The target is a putative restriction endonuclease domain-containing protein from bacteria.

Target sequence: MEAMMGISDAELMQVIDEAHEAGVKLEIHQGLPIWEFLPSPIHAIVAERVSQSVRKTTGDESGCGCFHYQDMSIRFPDGSIRRPDISIFCEEPSPTQTATTSIPKAVVEIVSPGSEIKDLELSPPFYLLHGVLDVVVFDPRTGMASHFRREERKQLQSPFELALECGCSVSV

Starting minibinder sequence: QMTAEELLQELRELLAEFKAKKKKYRASEAKGSEDPEEDQEEAQKIISKIQKVVYELLENREKQ

This is the structural model for those sequences.
């Protein structure tokens, strides 16, 4: 049966891995391939700094564990496979060999040249639709971030600390 | 009309070409090349071809 179906799920994940090795971050968004270049040293430094800042908000009572990961592959219920730069979960995501099906409570995207439309226009509505509570898109070239929550989009100048609805905080 | 195997082979060739162009782009950027936009545009063209091949692979999967 699988030999008759064309490319299998396993082959699709292999294609994604091969693209990564070639320097292409390949994602599947609602049945369509999208891409960006793998991160530069500046992007990597900023992403690590932001990731290291994730912690529980002072006085938080939610019980969120604030588990955070860089570049985790996430499979969404509509079949999309996305890899946000930073994803934040209240409980440890399901441990799988490929993509987790756990949905993060917050996502931070670090803009690279060529990823602007994806990060600012495509990704936030998608993540919010699927139950992500906060999406932050940061451009290290300008120092400006866009914060998306529900129906609102706000601009923030780095440096700032943001209290996330899930009970965690992040510094950008 | 290409089979899934032919599309995968074409994809691998395009990825190798892209890797070479990205390496050239990074070298030009490090040297302060006066024309980094041309190297980026070439890489973008290869990415467009990669996207078409992946799209065809996804469609081929649906037909099977």
């Amino acid at each position: 049966m699988e030999a008759m179906m064309g490319i299998s799920d396993a082959e699709l994940m292999q294609v994604i891995d091969e693209a990564h090795e070639a320097g292409v971050k390949l994602e599947i968004h609602q049945g369509l391939p999208i891409w960006e270049f793998l991160p530069s040293p500046i992007h990597a430094i900023v992403a690590e700094r932001v990731s290291q800042s994730v912690r529980k908000t002072t006085g938080d009572e939610s019980g969120c564990g604030c588990f955070h990961y860089q570049d985790m592959s996430i499979r969404f219920p509509d079949g999309s496979i996305r890899r946000p730069d930073i994803s934040i979960f209240c409980e440890e995501p399901s441990p799988t060999q490929t993509a987790t099906t756990s949905i993060p409570k917050a996502v931070v995207e670090i803009v690279s040249p060529g990823s602007e439309i994806k990060d600012l226009e495509l990704s936030p509505p998608f993540y919010l639709l699927h139950g992500v509570l906060d999406v932050v898109v940061f451009d290290p070239r300008t120092g400006m971030a866009s914060h998306f929550r529900r129906e609102e989009r706000k601009q923030l100048q780095s440096p700032f600390e943001l209290a996330l609805e899930c009970g965690c905080s992040v510094s950008v | 009309q290409m089979t899934a195997e032919e599309l995968l082979q074409e994809l691998r060739e395009l990825l190798a070409e892209f890797k070479a162009k990205k390496k050239k782009y990074r070298a030009s950027e490090a040297k302060g090349s006066e024309d980094p936009e041309e190297d980026q545009e070439e890489a973008q063209k290869i990415i467009s071809k990669i996207q078409k091949v992946v799209y065809e692979l996804l469609e081929n999967r649906e037909k099977q």

All structures here are computer models, and all binding outcomes are predictions rather than measurements.

In trial 1, with Ala4Thr and Gln9Val in place, the binder is predicted to outbind the starting design. An uncertain placement becomes a defined complex, with binder Thr4 against target Ile7. Val9 makes no lasting contact, though either substitution could be responsible. This variant becomes the template, the design on which further substitutions are made.

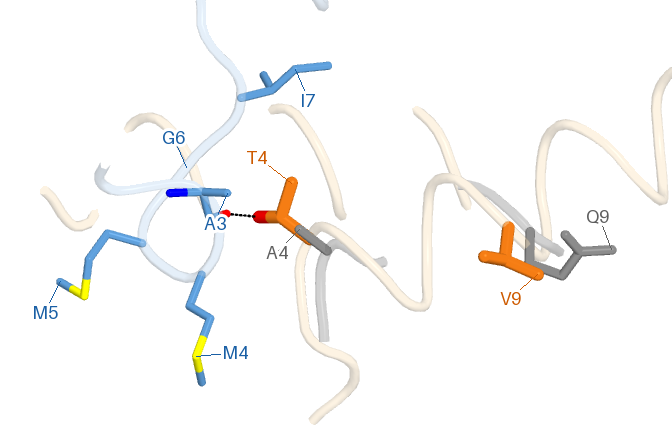
Ala4Thr and Gln9Val near target Met5, Gly6 and Ile7, with old side chains gray, new ones orange and target residues blue. In every panel, a dashed line is a polar contact in that particular model; only those that persist from model to model count as bonds in the text.

In trial 2, the modelled interaction between the target and the Leu8Phe, Leu11Phe, Gln51Tyr variant is about unchanged. The rings settle more fully against target Ile7, Glu11 and Val15 and reach Glu18 and Pro33. However, binder Thr4 and Arg61 stop packing against target Ile7, perhaps cancelling the gain. The template stays.

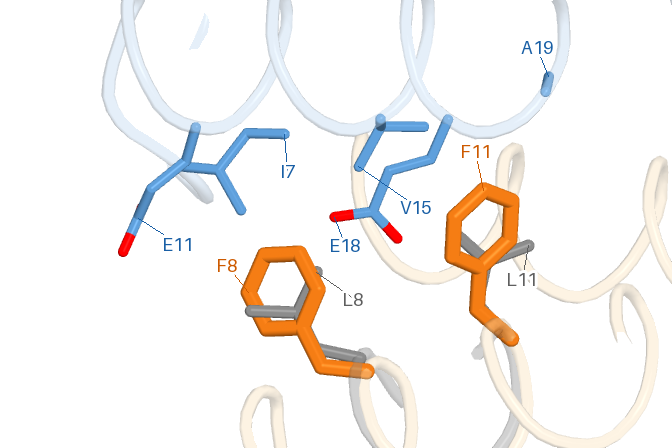
Leu8Phe and Leu11Phe beside target Ile7, Glu11, Val15 and Glu18.

If Gln51Ser is applied in trial 3, predicted binding stays flat. The shorter serine still meets target Trp35, while binder Leu58 leaves target Pro33. Glutamine's length seems dispensable in this template, which is retained.

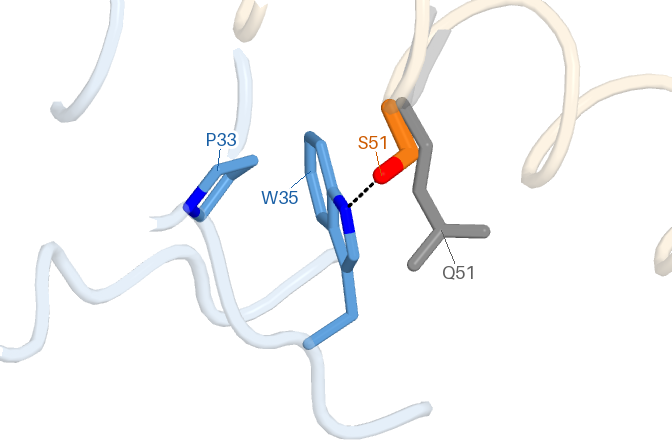
Gln51Ser beside target Pro33 and Trp35.

Trial 4's Gln44Glu, Ile47Phe and Arg61Asn are together likely detrimental to binding, and are dropped. Binder Asn61 hydrogen-bonds to the backbone of target Ile7 but, being neutral, gives up arginine's salt bridge to Asp9, a plausible cost. Binder Phe47 trades target Phe37 for Trp35, and position 44 has no stable contact before or after.

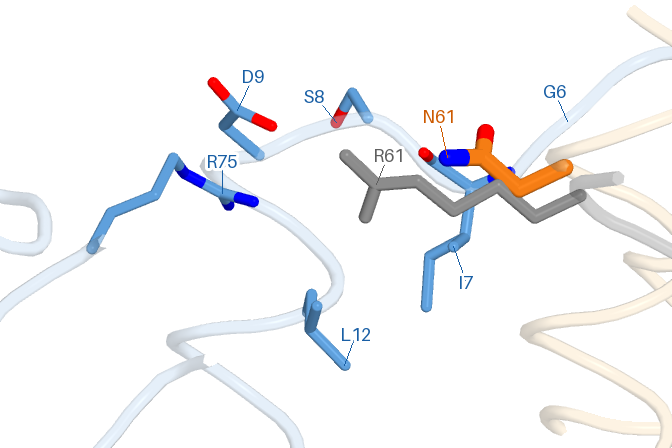
Arg61Asn near target Gly6, Ile7, Asp9 and Arg75.

In trial 5, Leu11Val, Leu15Ile and Val54Ile leave the binder's predicted hold tighter, giving a new template. In the first helix, Val11 keeps target Val15, while Ile15 keeps target Glu18 and Ala19 but releases Ala22. In the second, the longer Ile54 exchanges target Trp35 for Val15. Binder Arg12 and Gln51 gain hydrogen bonds to target Gln14 and the Pro33 backbone, respectively, suggesting that the reshaped hydrophobic face seats both helices better.

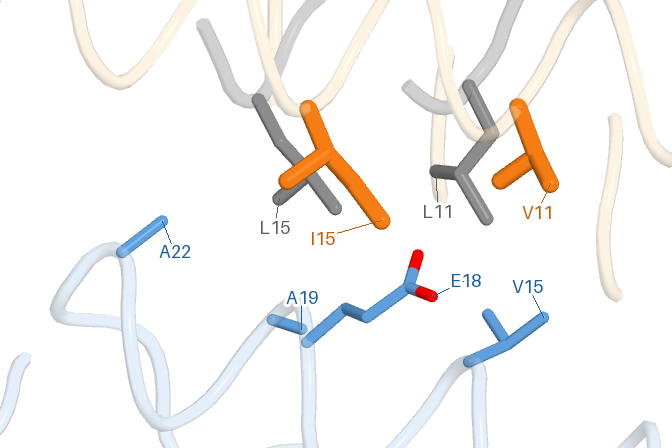
Leu15Ile and Leu11Val facing target Val15, Glu18, Ala19 and Ala22.

In trial 6, with Arg12Ser, Gln44Arg and Arg61Gln in place, the binder is predicted to fall far below the template. Binder Ser12 and Gln61 form hydrogen bonds, but the salt bridges to target Glu18 and Asp9 are gone. Binder position 44 also loses target Trp35 and Phe37. Neutral polar groups may be poor replacements for charge here, and the variant is discarded.

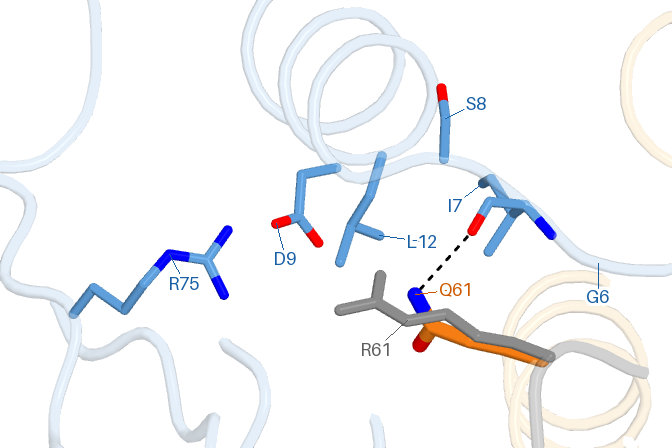
Arg61Gln beside target Ile7, Asp9 and Arg75.

In trial 7, the target's modelled interaction with the Val11Ser, Gln51Arg variant suffers greatly. Small, polar Ser11 only grazes target Val15, probably leaving a greasy surface poorly covered. Binder Arg51 keeps target Trp35 but loses the packing and backbone hydrogen bond at Pro33. Neither is kept.

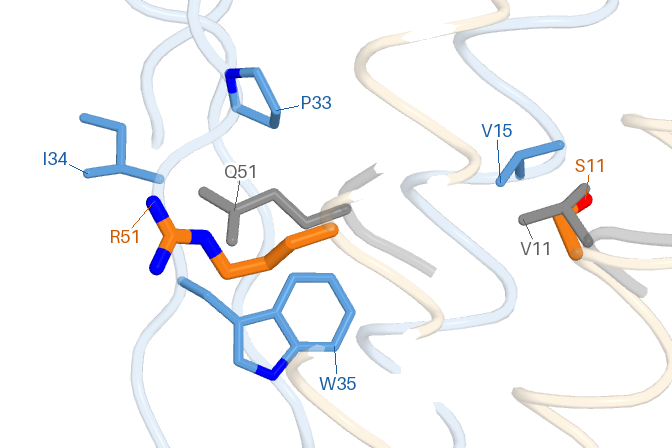
Gln51Arg and Val11Ser near target Val15, Pro33 and Trp35.

If Phe18Leu, Leu57Phe and Leu58Phe are applied in trial 8, predicted binding drops sharply, and the template stands. The variant cannot be placed reliably. Binder Phe18 had covered target Ala22, Gly23, Val24 and Phe37, while the leucines met Ile7 and Ile28. Rigid rings may fit the leucine sites poorly.

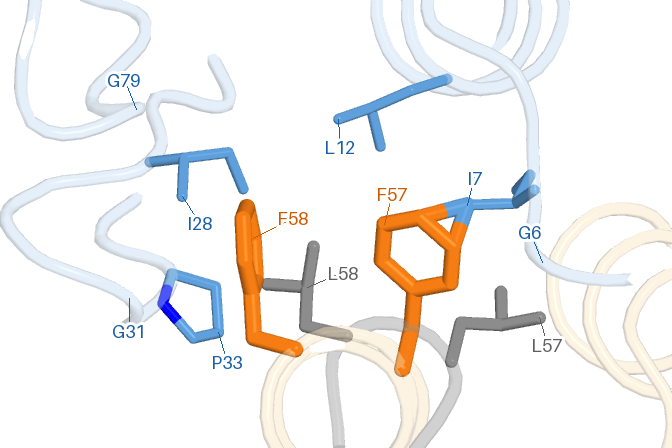
Leu58Phe and Leu57Phe near target Ile7, Leu12 and Ile28.

Trial 9's Leu8Gln, Gln40Asn and Leu58Trp are expected to harm binding, and are set aside. Binder Gln8 still meets target Ile7, and Trp58 spreads from target Ile28 to Leu12 and Gly31. But the shorter Asn40 loses target Phe37, and binder Arg12 and Arg61 lose their hydrogen bonds. Extra bulk may disturb more than it adds.

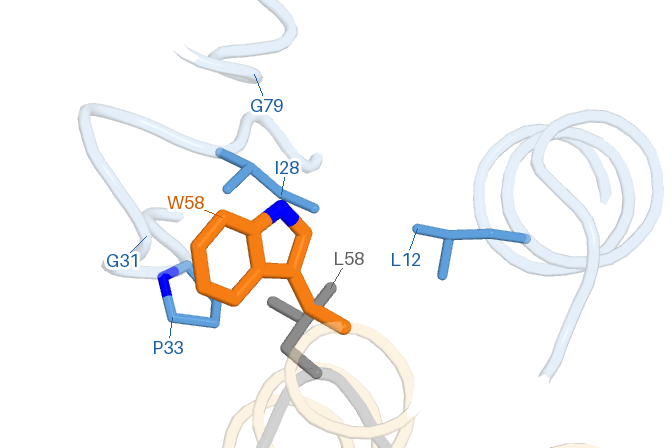
Leu58Trp beside target Leu12, Ile28 and Gly31.

In trial 10, Leu8Ile, Arg12Val and Leu58Phe leave the predicted hold far looser, with no dependable complex, so the template remains. Valine cannot reproduce binder Arg12's polar bonds to target Gln14 and Glu18, though the altered shapes facing Ile7 and Ile28 could also matter.

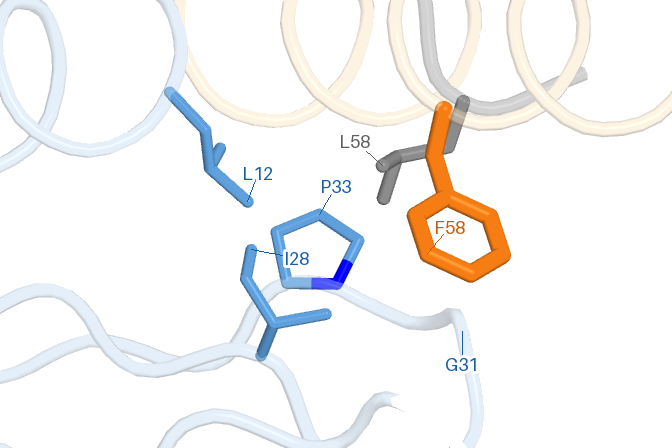
Leu58Phe near target Leu12, Ile28 and Pro33.

In trial 11, with Tyr55Leu in place, the binder appears in the model to match the template. Leucine keeps target Pro33 and loses Leu32, suggesting that the ring's extra reach contributes little. Tyrosine stays.

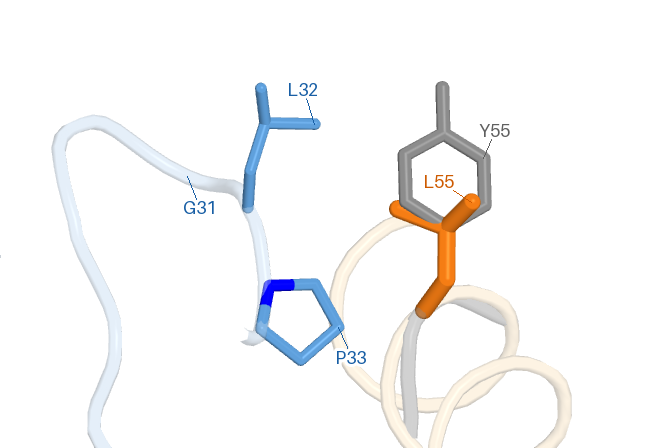
Tyr55Leu beside target Leu32 and Pro33.

In trial 12, the target's predicted interaction with the Leu8Thr, Arg61Tyr variant deteriorates severely, and its placement becomes uncertain. Both original residues touched target Ile7. Threonine offers less hydrophobic surface, and tyrosine lacks the charge to pair with target Asp9, so this end of the interface may lose two supports. Neither is adopted.

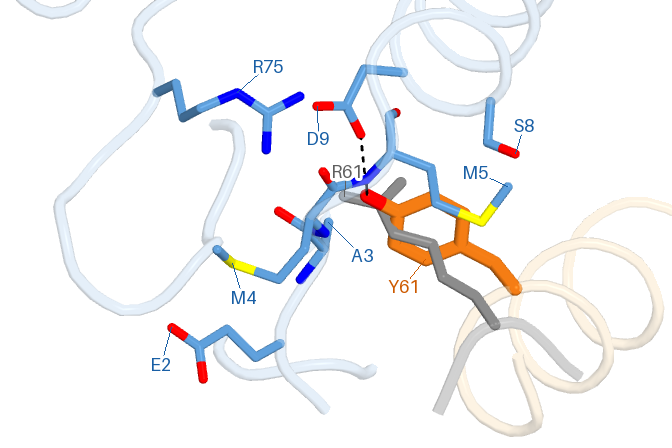
Arg61Tyr near target Met5, Ser8, Asp9 and Arg75.

If Arg12Ile, Gln40Val and Arg61Pro are applied in trial 13, predicted binding goes far down, and no trustworthy complex emerges. The charges that paired with target Glu18 and Asp9 are removed, the residue facing Phe37 is shortened, and proline may distort the binder's second helix. The template is unchanged.

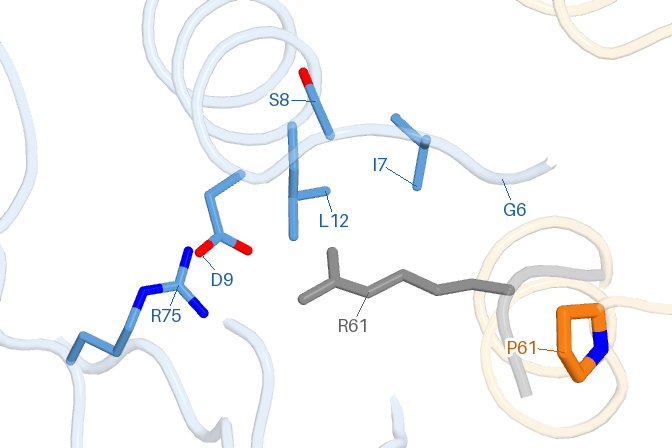
Arg61Pro, overlaid on the template's pose, near target Ile7 and Asp9.

Trial 14's Phe18Lys, Gln44Pro and Ile54Leu are likely neutral for binding overall, and are not carried forward. Binder Lys18 gives up target Gly23 and Phe37 but hydrogen-bonds to the Ala22 backbone. Pro44 loses target Trp35, and Leu54 loses target Val15. A new salt bridge from binder Lys19 to target Glu21 may help compensate.

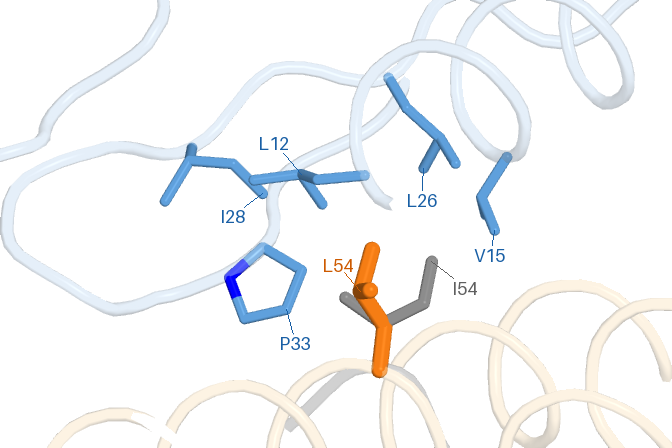
Ile54Leu among target Val15, Leu26 and Pro33.

In trial 15, Leu8Val, Gln44Met and Ile54Thr leave the modelled hold much looser, without a reliable placement, and are discarded. Threonine brings a hydroxyl to where binder Ile54 met nonpolar target Val15, Leu26 and Pro33, and valine shortens the reach toward Ile7. Either could hurt, and methionine's part is unknown.

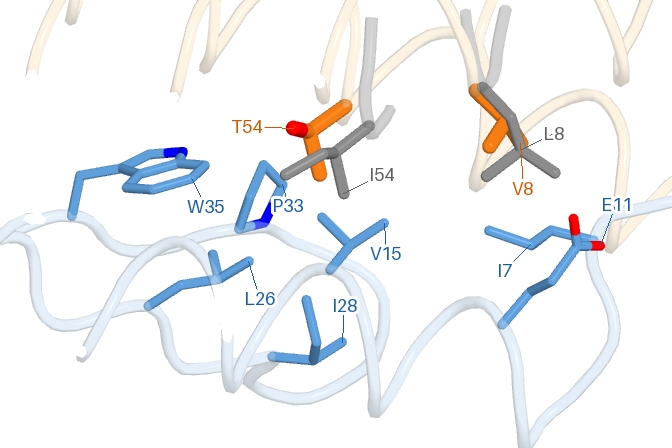
Ile54Thr and Leu8Val near target Ile7, Val15, Leu26 and Pro33.

In trial 16, with Lys22Tyr in place, the binder is predicted to outbind the template, and replaces it. Lysine only brushed target Ala22 and Gly23, whereas tyrosine rests on Gly23 and Phe37. A flat ring probably suits the exposed glycine backbone and aromatic neighbor, even though binder Gln44 and Ile47 lose some packing.

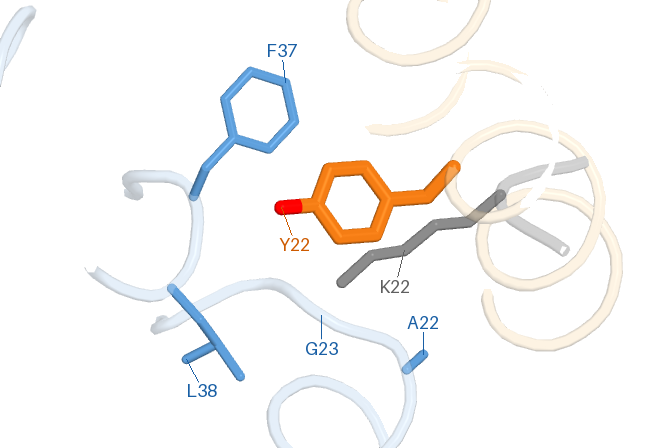
Lys22Tyr beside target Ala22, Gly23 and Phe37.

In trial 17, the target's modelled interaction with the Lys21Gln variant benefits, making it the template. Neither side chain holds a target contact, so the effect is presumably indirect. Binder Ile47 regains target Val24 and Phe37, and binder Arg61 touches target Gly6.

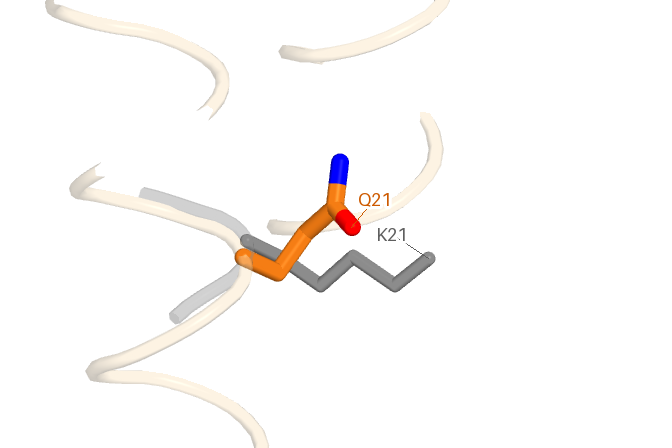
Lys21Gln, with no target residue close enough to draw.

If Gln1Gly, Pro36Ala and Gln40Lys are applied in trial 18, predicted binding goes up, and all three enter the template. Binder positions 1 and 36 stay clear of the target, and Lys40 meets target Phe37 as glutamine did. The contacts do not explain the gain, though lysine might suit the acidic target and alanine might steady the helix.

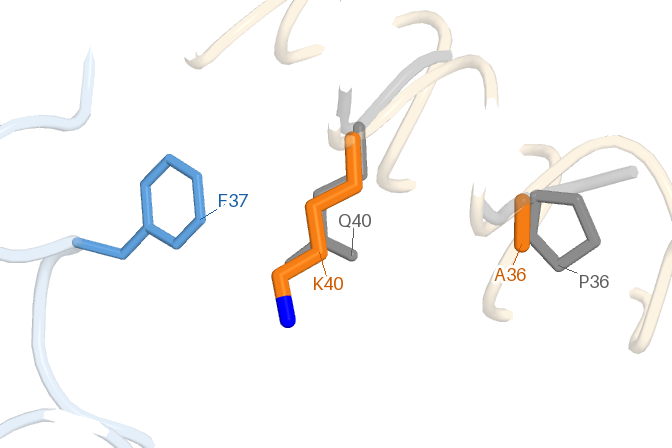
Gln40Lys and Pro36Ala, with target Phe37.

Trial 19's Arg12His, Gln44Phe and Gln51Ser are likely detrimental to binding, and are dropped. Binder Phe44 adds contact with target Phe37, but His12 has only a hydrogen bond to target Glu18 in place of the salt bridge. Ser51, tolerated earlier, now forfeits a hydrogen bond to the target's Pro33 backbone that the earlier template lacked.

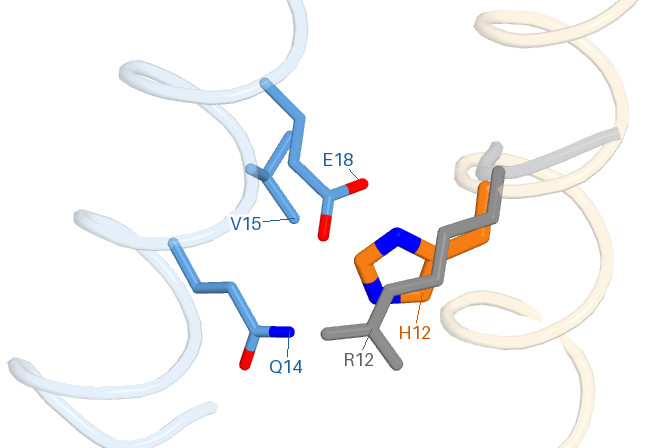
Arg12His beside target Gln14, Val15 and Glu18.

The best design is the template from trial 18, predicted to bind far better than the start, with a confidently modelled interface. It carries Gln1Gly, Ala4Thr, Gln9Val, Leu11Val, Leu15Ile, Lys21Gln, Lys22Tyr, Pro36Ala, Gln40Lys and Val54Ile.

Final sequence: GMTTEELLVEVRELIAEFKAQYKKYRASEAKGSEDAEEDKEEAQKIISKIQKVIYELLENREKQ

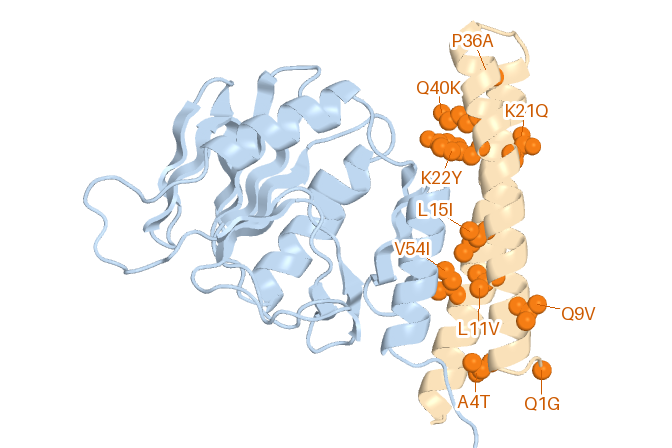
The whole final complex, with the target pale blue, the binder pale orange and side chains that differ from the start as orange spheres.

The predictions favor two helices presenting a hydrophobic face flanked by positive charges. Binder Val11, Ile15 and Ile54 cover target Val15, Ala19 and Pro33, while Ile47 meets target Val24, Trp35 and Phe37. Binder Thr4, Leu8 and Leu57 gather around target Ile7, and Leu58 rests on target Ile28. Aromatic rings at binder positions 18 and 22 cover target Gly23 and Phe37, with Tyr22 supported by a single substitution.

Among polar residues, the models favor binder Arg12 paired with target Glu18, Arg61 paired with target Asp9, and Gln51 bonded to the target's Pro33 backbone. Every variant replacing either arginine fares worse, although each carries other substitutions too. With the same caveat, the predictions discourage small polar residues at binder positions 11 and 54, beta-branched or polar residues at 8, and bulky rings at 58.